# Side-chain swaps in a nanobody designed against glutaredoxin-2

Target, mitochondrial glutaredoxin-2: MASPKAVEVKNLISSDKVVIFSKTYCPYCKLAKEIFDKLKENYTAIELDLRDDGEEIQGILGEITGAKTVPRVFVKGNCLGGGSDVKTLYEKGELKTLVDA

Starting nanobody: QVQLVESGGGSVQAGGSLRLSCAASGRTFSERNMAWFRQAPGKERENVAVIFAFGGVPYYAESVKGRFTISRDNAKNTVYLQMNSLKPEDTAVYYCAATENAYVPFNLESGYAYWGQGTQVTVSS

Residues are numbered sequentially along each chain, without an antibody numbering scheme. All structures and effects were computed, none measured, with each outcome resting on how a predicted interface was rated.

The site spanned helices, strands and loops of the target. From the binder's CDR2 loop, Phe52 and Phe54 lay against target Asn78, and Tyr59 reached target Glu94 and Leu98. From CDR3, Tyr103 covered a helical patch, while Pro105 and Phe106 met the strand running from target Cys79 to Gly81.

Each candidate was made from the baseline, the best design up to that point, and compared with it. Every swap was in the binder.

## Tyr103Trp

Tyr103 in CDR3 rested on target Lys10, Ile13 and Ile64. Predicted binding under Tyr103Trp was severely impaired, and the swap was dropped. No reliable complex emerged, so it is only an inference that the larger indole fitted this patch poorly.

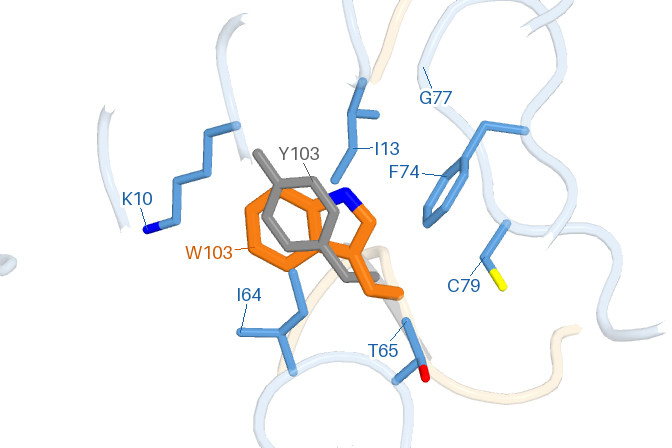
Tyr103Trp near target Lys10, Ile13 and Ile64, with the old side chain gray, the new one orange and target residues blue. Throughout, dashed lines are the polar contacts of just the one model drawn; a bond that most other predictions lack is treated as absent in the text.

## Asn107Leu

Asn107 in CDR3 hydrogen-bonded to target Asp85. The Asn107Leu variant, set against the baseline, was a stronger predicted binder and replaced it. Leucine only grazed target Leu89, but the neighboring Phe106 gained a backbone hydrogen bond with target Cys79 and packing on Leu98. A nonpolar neighbor may have helped seat that ring, outweighing the lost polar bond.

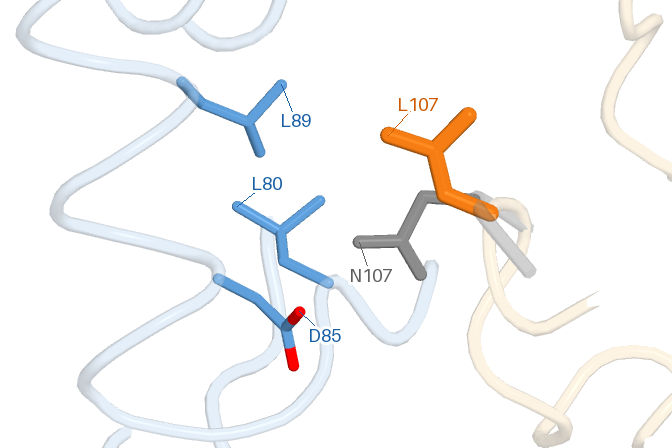
Asn107Leu with target Leu80, Asp85 and Leu89.

## Tyr59Phe + Ala102Met + Phe106Leu + Leu107Phe

Tyr59 hydrogen-bonded to target Glu94, and Phe106 lay on target Leu80, Leu89 and Leu98. Ala102 and Leu107 lightly touched target Cys79 and Leu89, respectively. This candidate fell far below the baseline in predicted binding and was discarded. Met102 gained a backbone bond to target Cys79 and Phe107 packed on Leu89, but Leu106 left the leucine cluster and Phe59 lacked the hydroxyl for Glu94. Binder Phe54 also lost its hold on target Asn78. Any of these losses could have contributed.

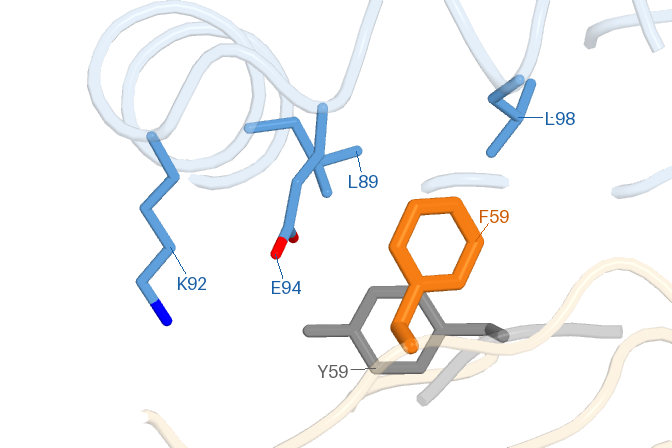
Tyr59Phe with target Leu89, Lys92, Glu94 and Leu98.

## Phe52Leu + Tyr59Ser + Tyr103Phe + Val104Ala

Phe52 contacted target Asn78 and Leu98, Tyr59 held Glu94, Tyr103 covered its helical patch, and Val104 skimmed target Ile64, Thr65 and Cys79. The variant looked like a far worse binder in the prediction and was rejected. It had no dependable placement on the target. Every swap removed atoms, so too little contact surface may have remained.

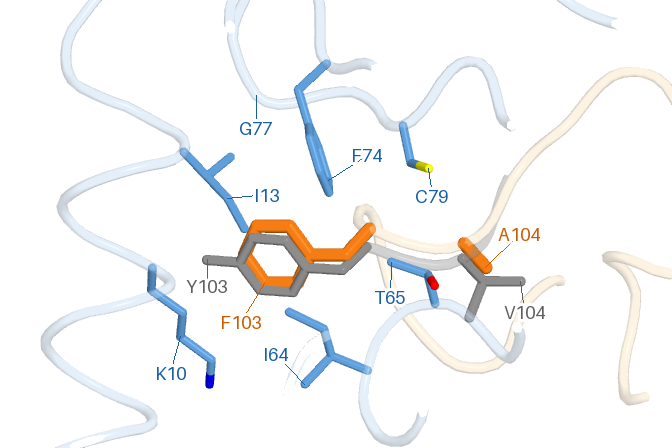
Tyr103Phe + Val104Ala near target Lys10, Ile13, Ile64 and Thr65.

## Gly55Asn

Gly55 in CDR2 had no stable target contact. Modelled binding under Gly55Asn was greatly impaired, so the baseline stood. Asparagine brushed target Lys76 and Asn78, while Phe54 lost its packing and backbone bond to Asn78, and Phe106 its bond to target Cys79. With these neighbors, the loop apparently accommodated the added side chain poorly.

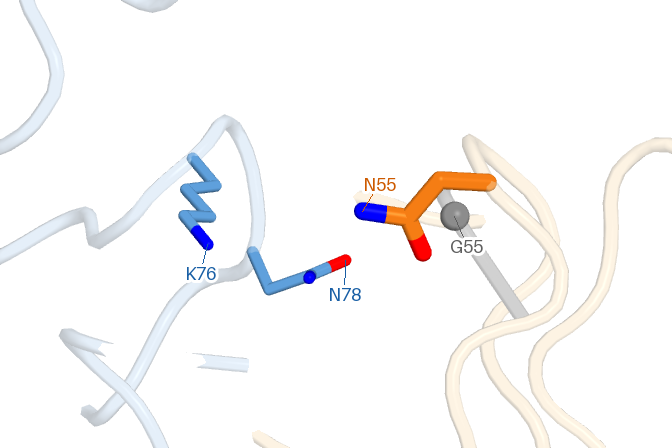
Gly55Asn with target Lys76 and Asn78.

## Phe52Tyr + Val57Asp + Tyr59Lys + Phe106Tyr

Phe52 and Phe106 shared target Leu98, Val57 grazed target Leu98 and Ala101, and Tyr59 bonded to Glu94. Against the baseline, this variant was a much weaker predicted binder and was set aside. The complex could not be modelled with confidence. Hydroxyls and charges around a leucine-rich surface may have been costly to bury.

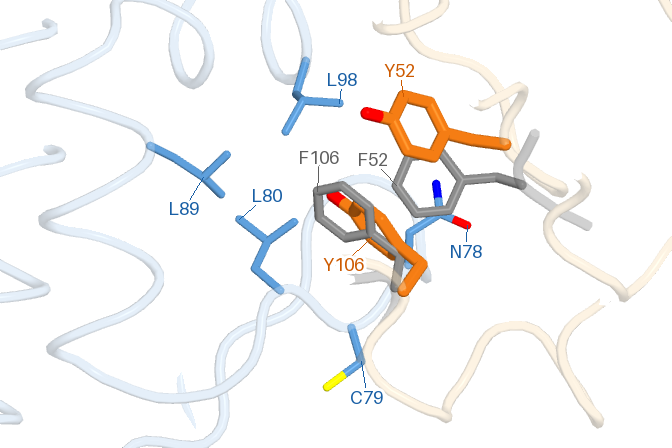
Phe106Tyr + Phe52Tyr near target Asn78, Leu80, Leu89 and Leu98.

## Val104Thr

Val104 in CDR3 lightly touched target Ile64, Thr65 and Cys79. The binder carrying Val104Thr underperformed the baseline in predicted binding and was not kept. Threonine, similar in shape but more polar, made the same light contacts, while Phe52 lost its packing on target Leu98. The local contacts did not explain the decline.

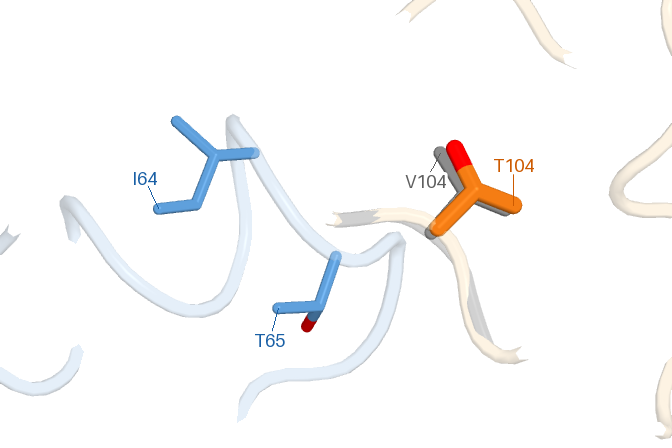
Val104Thr with target Ile64 and Thr65.

## Arg32His

Arg32 in CDR1 made no lasting contact with the target. The Arg32His variant looked like a worse binder in the model and was dropped. Histidine stayed clear of the target too, leaving the result unexplained.

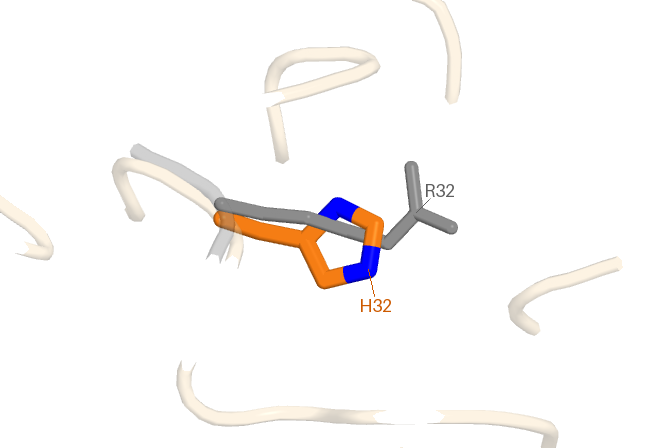
Arg32His, with no target residue close enough to draw.

## Phe106Trp

Phe106 packed on target Leu80, Leu89 and Leu98 and bonded to Cys79 backbone to backbone. Computed binding under Phe106Trp was impaired, and phenylalanine stayed. Tryptophan hydrogen-bonded to the Cys79 backbone but kept only Leu89 among the leucines, and Pro105 lost its packing on target Thr65 and Cys79. The larger ring probably shifted the loop.

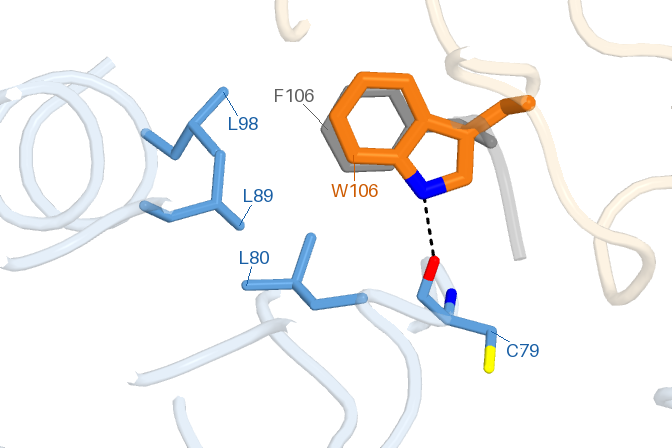
Phe106Trp with target Cys79, Leu80, Leu89 and Leu98.

## Phe54Ile + Gly55Asn + Val57Ile + Val104Thr

Phe54 lay on target Gly77 and Asn78, with a backbone bond to the latter, and Gly55 had no steady partner. Val57 grazed target Leu98 and Ala101, and Val104 skimmed target Ile64, Thr65 and Cys79. This variant was a stronger predicted binder than the baseline, and all four swaps were carried forward.

Ile54 made only light contact, but Asn55 now hydrogen-bonded to target Asn78 and the Lys76 backbone, and Ile57 packed on target Ala101. In the framework, Glu62 and Lys65 gained hydrogen bonds to target Glu94 and Thr97, respectively. Gly55Asn and Val104Thr had each hurt alone, so context mattered. The smaller residue at 54 may have let Asn55 reach its partners, though no variant isolated that effect.

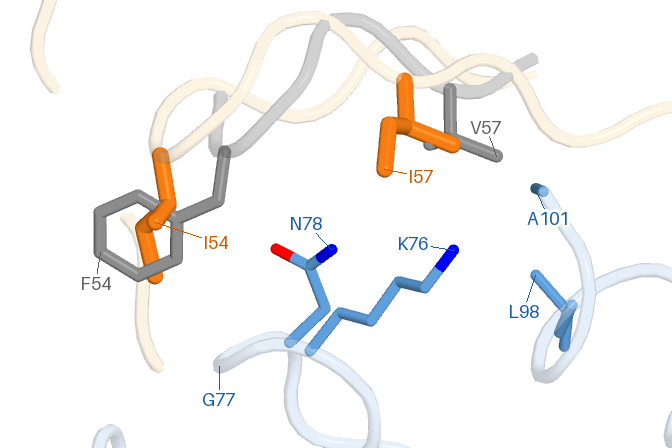
Phe54Ile + Val57Ile with target Lys76, Gly77, Asn78, Leu98 and Ala101.

## Phe52Leu + Asn55Leu + Thr104Asp + Phe106Met

Phe52 and Phe106 contacted the target's leucine cluster, Asn55 bonded to target Lys76 and Asn78, and Thr104 lay lightly against target Ile64. This candidate trailed the baseline by a wide margin in predicted binding and was discarded. No trustworthy pose resulted. Losing the rings, losing the amide and placing a charge near Ile64 were all plausible causes.

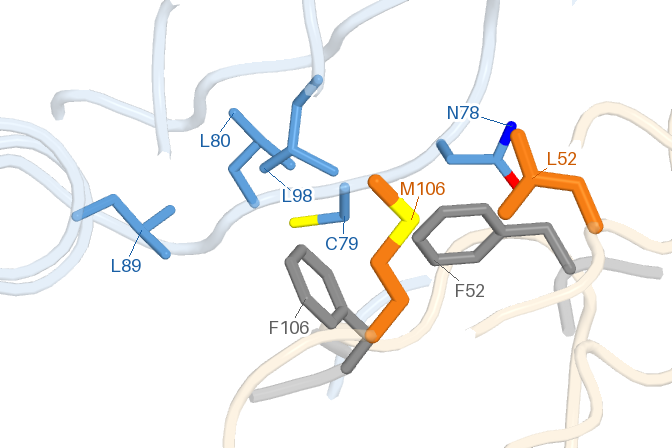
Phe106Met + Phe52Leu near target Asn78, Leu80, Leu89 and Leu98.

## Asn101Trp

Binder Asn101, in CDR3, hydrogen-bonded to the backbone of target Ile64. The Asn101Trp variant looked like a much worse binder in the prediction and was rejected. Tryptophan merely brushed Ile64, and Phe106 lost its bond to target Cys79. A small amide seemed better suited to reaching that backbone than a bulky ring.

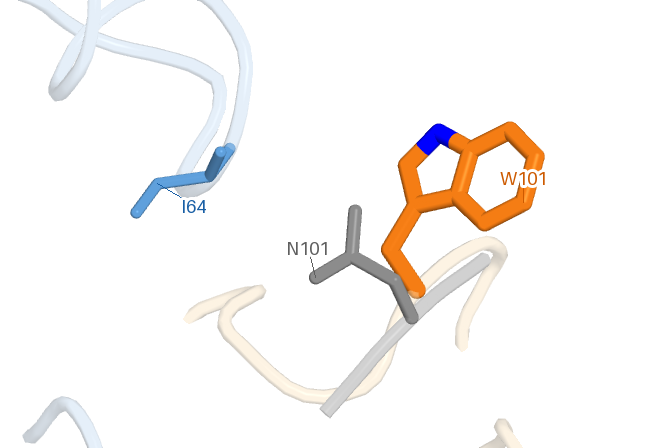
Asn101Trp with target Ile64.

## Ile57Leu + Tyr59Arg + Asn101Arg + Leu107Phe

Ile57 packed on target Ala101 and Leu107 on target Leu89, while Tyr59 and Asn101 bonded to target Glu94 and Ile64, respectively. Predicted binding under these swaps was sharply impaired, and none was kept. The binder found no convincing position. Arginine might pair with Glu94, but long charged chains may have replaced the ring and amide poorly.

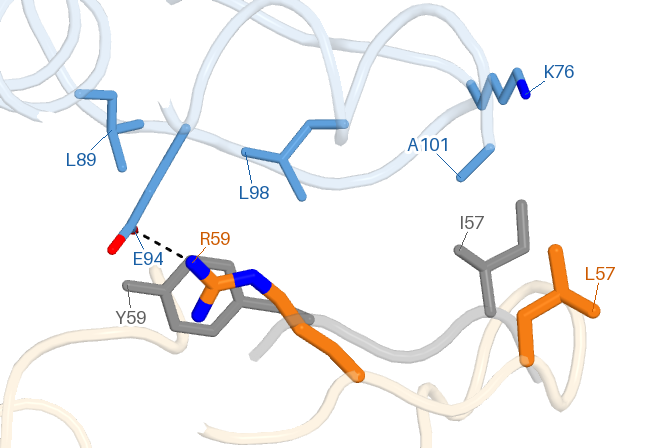
Tyr59Arg + Ile57Leu near target Lys76, Glu94, Leu98 and Ala101.

## Gly111Asn

Gly111 in CDR3 had no consistent target contact. The Gly111Asn variant was a stronger predicted binder and became the baseline. Asn111 also stayed off the target, but Leu107 gained packing on target Thr88, while Phe106 lost its backbone bond to Cys79. Replacing a flexible glycine may have reshaped the loop, although the contacts did not settle the cause.

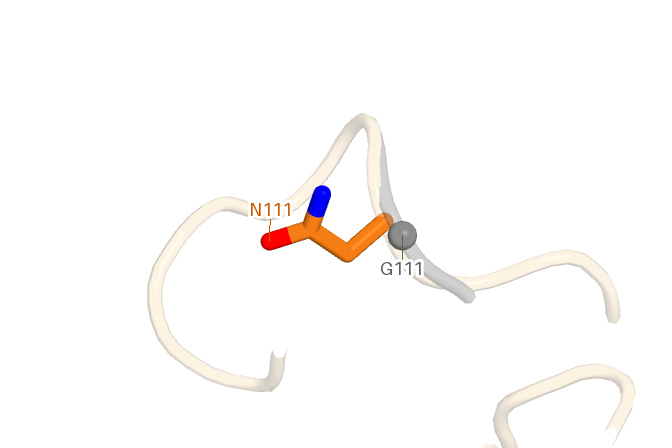
Gly111Asn, with no target residue near enough to draw.

## Ile54Val + Ile57Pro + Asn101Leu + Leu107Gln

Ile54 grazed target Gly77 and Asn78, and Ile57 packed on target Lys76 and Ala101. Asn101 bonded to target Ile64, and Leu107 rested on target Thr88 and Leu89. This binder greatly underperformed the baseline in the model and was dropped. Leu101 packed on Ile64 without the hydrogen bond, Gln107 kept only Leu89, and Asn55 lost its bonds to the target. Proline may have distorted CDR2, though the swaps could not be separated.

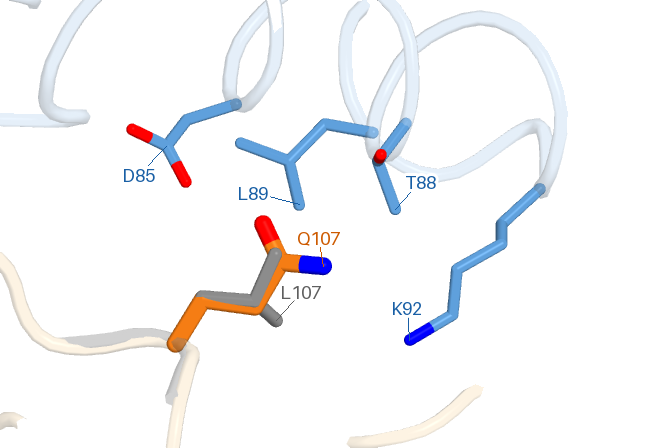
Leu107Gln with target Asp85, Thr88, Leu89 and Lys92.

## Asn55Gly + Pro58Asn + Tyr59Phe + Pro105His

Asn55 bonded to target Lys76 and Asn78, Pro58 brushed Leu98, and Tyr59 bonded to Glu94. Pro105 sat on target Thr65, Cys79 and Gly81. The variant looked like a far worse binder in the prediction, so the baseline remained. His105 reached target Asp85 and bonded to the Leu80 backbone, but the side-chain bonds from 55 and 59 vanished, and Phe106 lost its packing on target Leu89. Removing the prolines may also have loosened the loops.

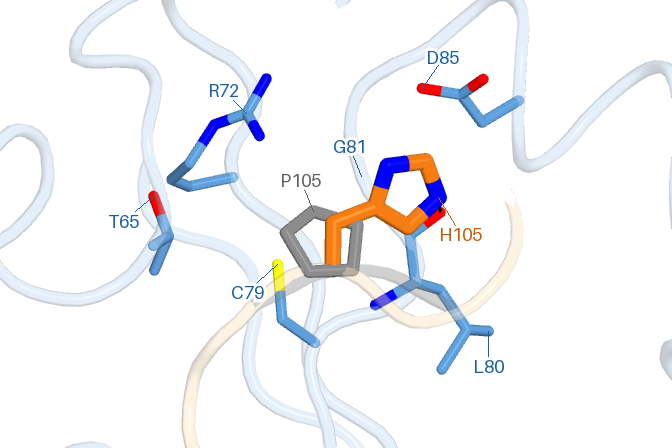
Pro105His with target Thr65, Cys79, Leu80, Gly81 and Asp85.

## Ile57Leu

Ile57 in CDR2 packed on target Lys76 and Ala101. Predicted binding under Ile57Leu was preserved, and with no clear gain the baseline was retained. Leucine kept only the Ala101 contact, suggesting that the precise branching mattered little here.

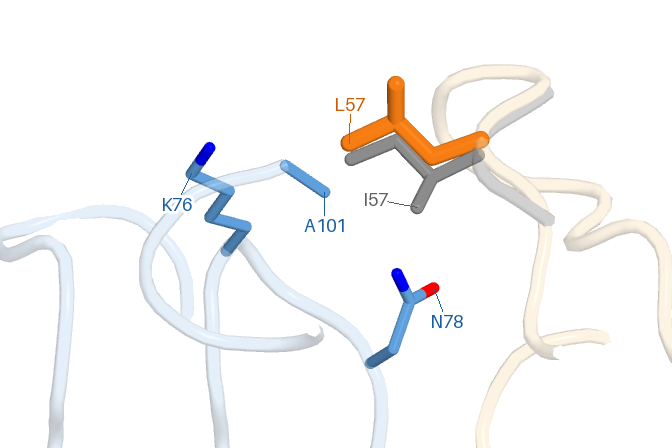
Ile57Leu with target Lys76, Asn78 and Ala101.

## The resulting design and the target's preferences

The best design carried Phe54Ile + Gly55Asn + Val57Ile + Val104Thr + Asn107Leu + Gly111Asn. It was predicted to bind far better than the starting nanobody, with a confidently modelled interface.

Its sequence: QVQLVESGGGSVQAGGSLRLSCAASGRTFSERNMAWFRQAPGKERENVAVIFAINGIPYYAESVKGRFTISRDNAKNTVYLQMNSLKPEDTAVYYCAATENAYTPFLLESNYAYWGQGTQVTVSS

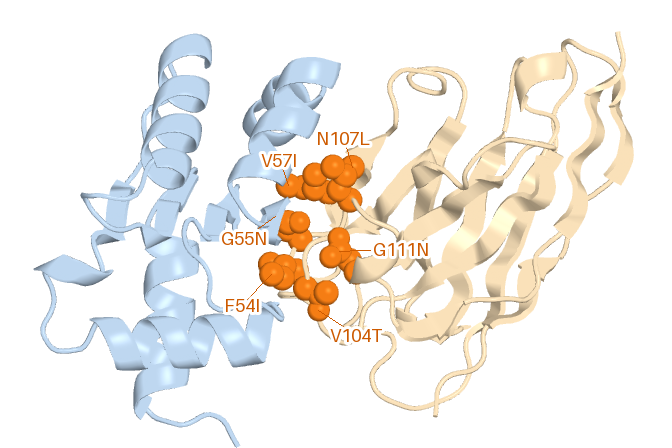
The final complex, with the target pale blue, the binder pale orange and side chains that differ from the start as orange spheres.

The predictions favored nonpolar cover for target Leu80, Leu89 and Leu98, supplied by binder Phe52, Phe106 and Leu107. They also favored Tyr103 over the target's Lys10, Ile13 and Ile64 patch, and isoleucine or leucine at 57 against target Ala101. Pro105 lay against the target strand, though it was never swapped alone.

Around that packing, the favored design placed neutral hydrogen-bonding groups: Tyr59 to target Glu94, Asn101 to the target Ile64 backbone, and Asn55 to target Lys76 and Asn78. Framework Glu62 and Lys65 added bonds at the edge. Asn55 was favored only with its accompanying swaps, while Asn111 helped without touching the target.

The predictions argued against tryptophan at binder positions 101, 103 and 106, and against histidine at 32. Combinations that removed the interface rings or brought charges near the nonpolar patches were also disfavored, although no single swap within them could be blamed.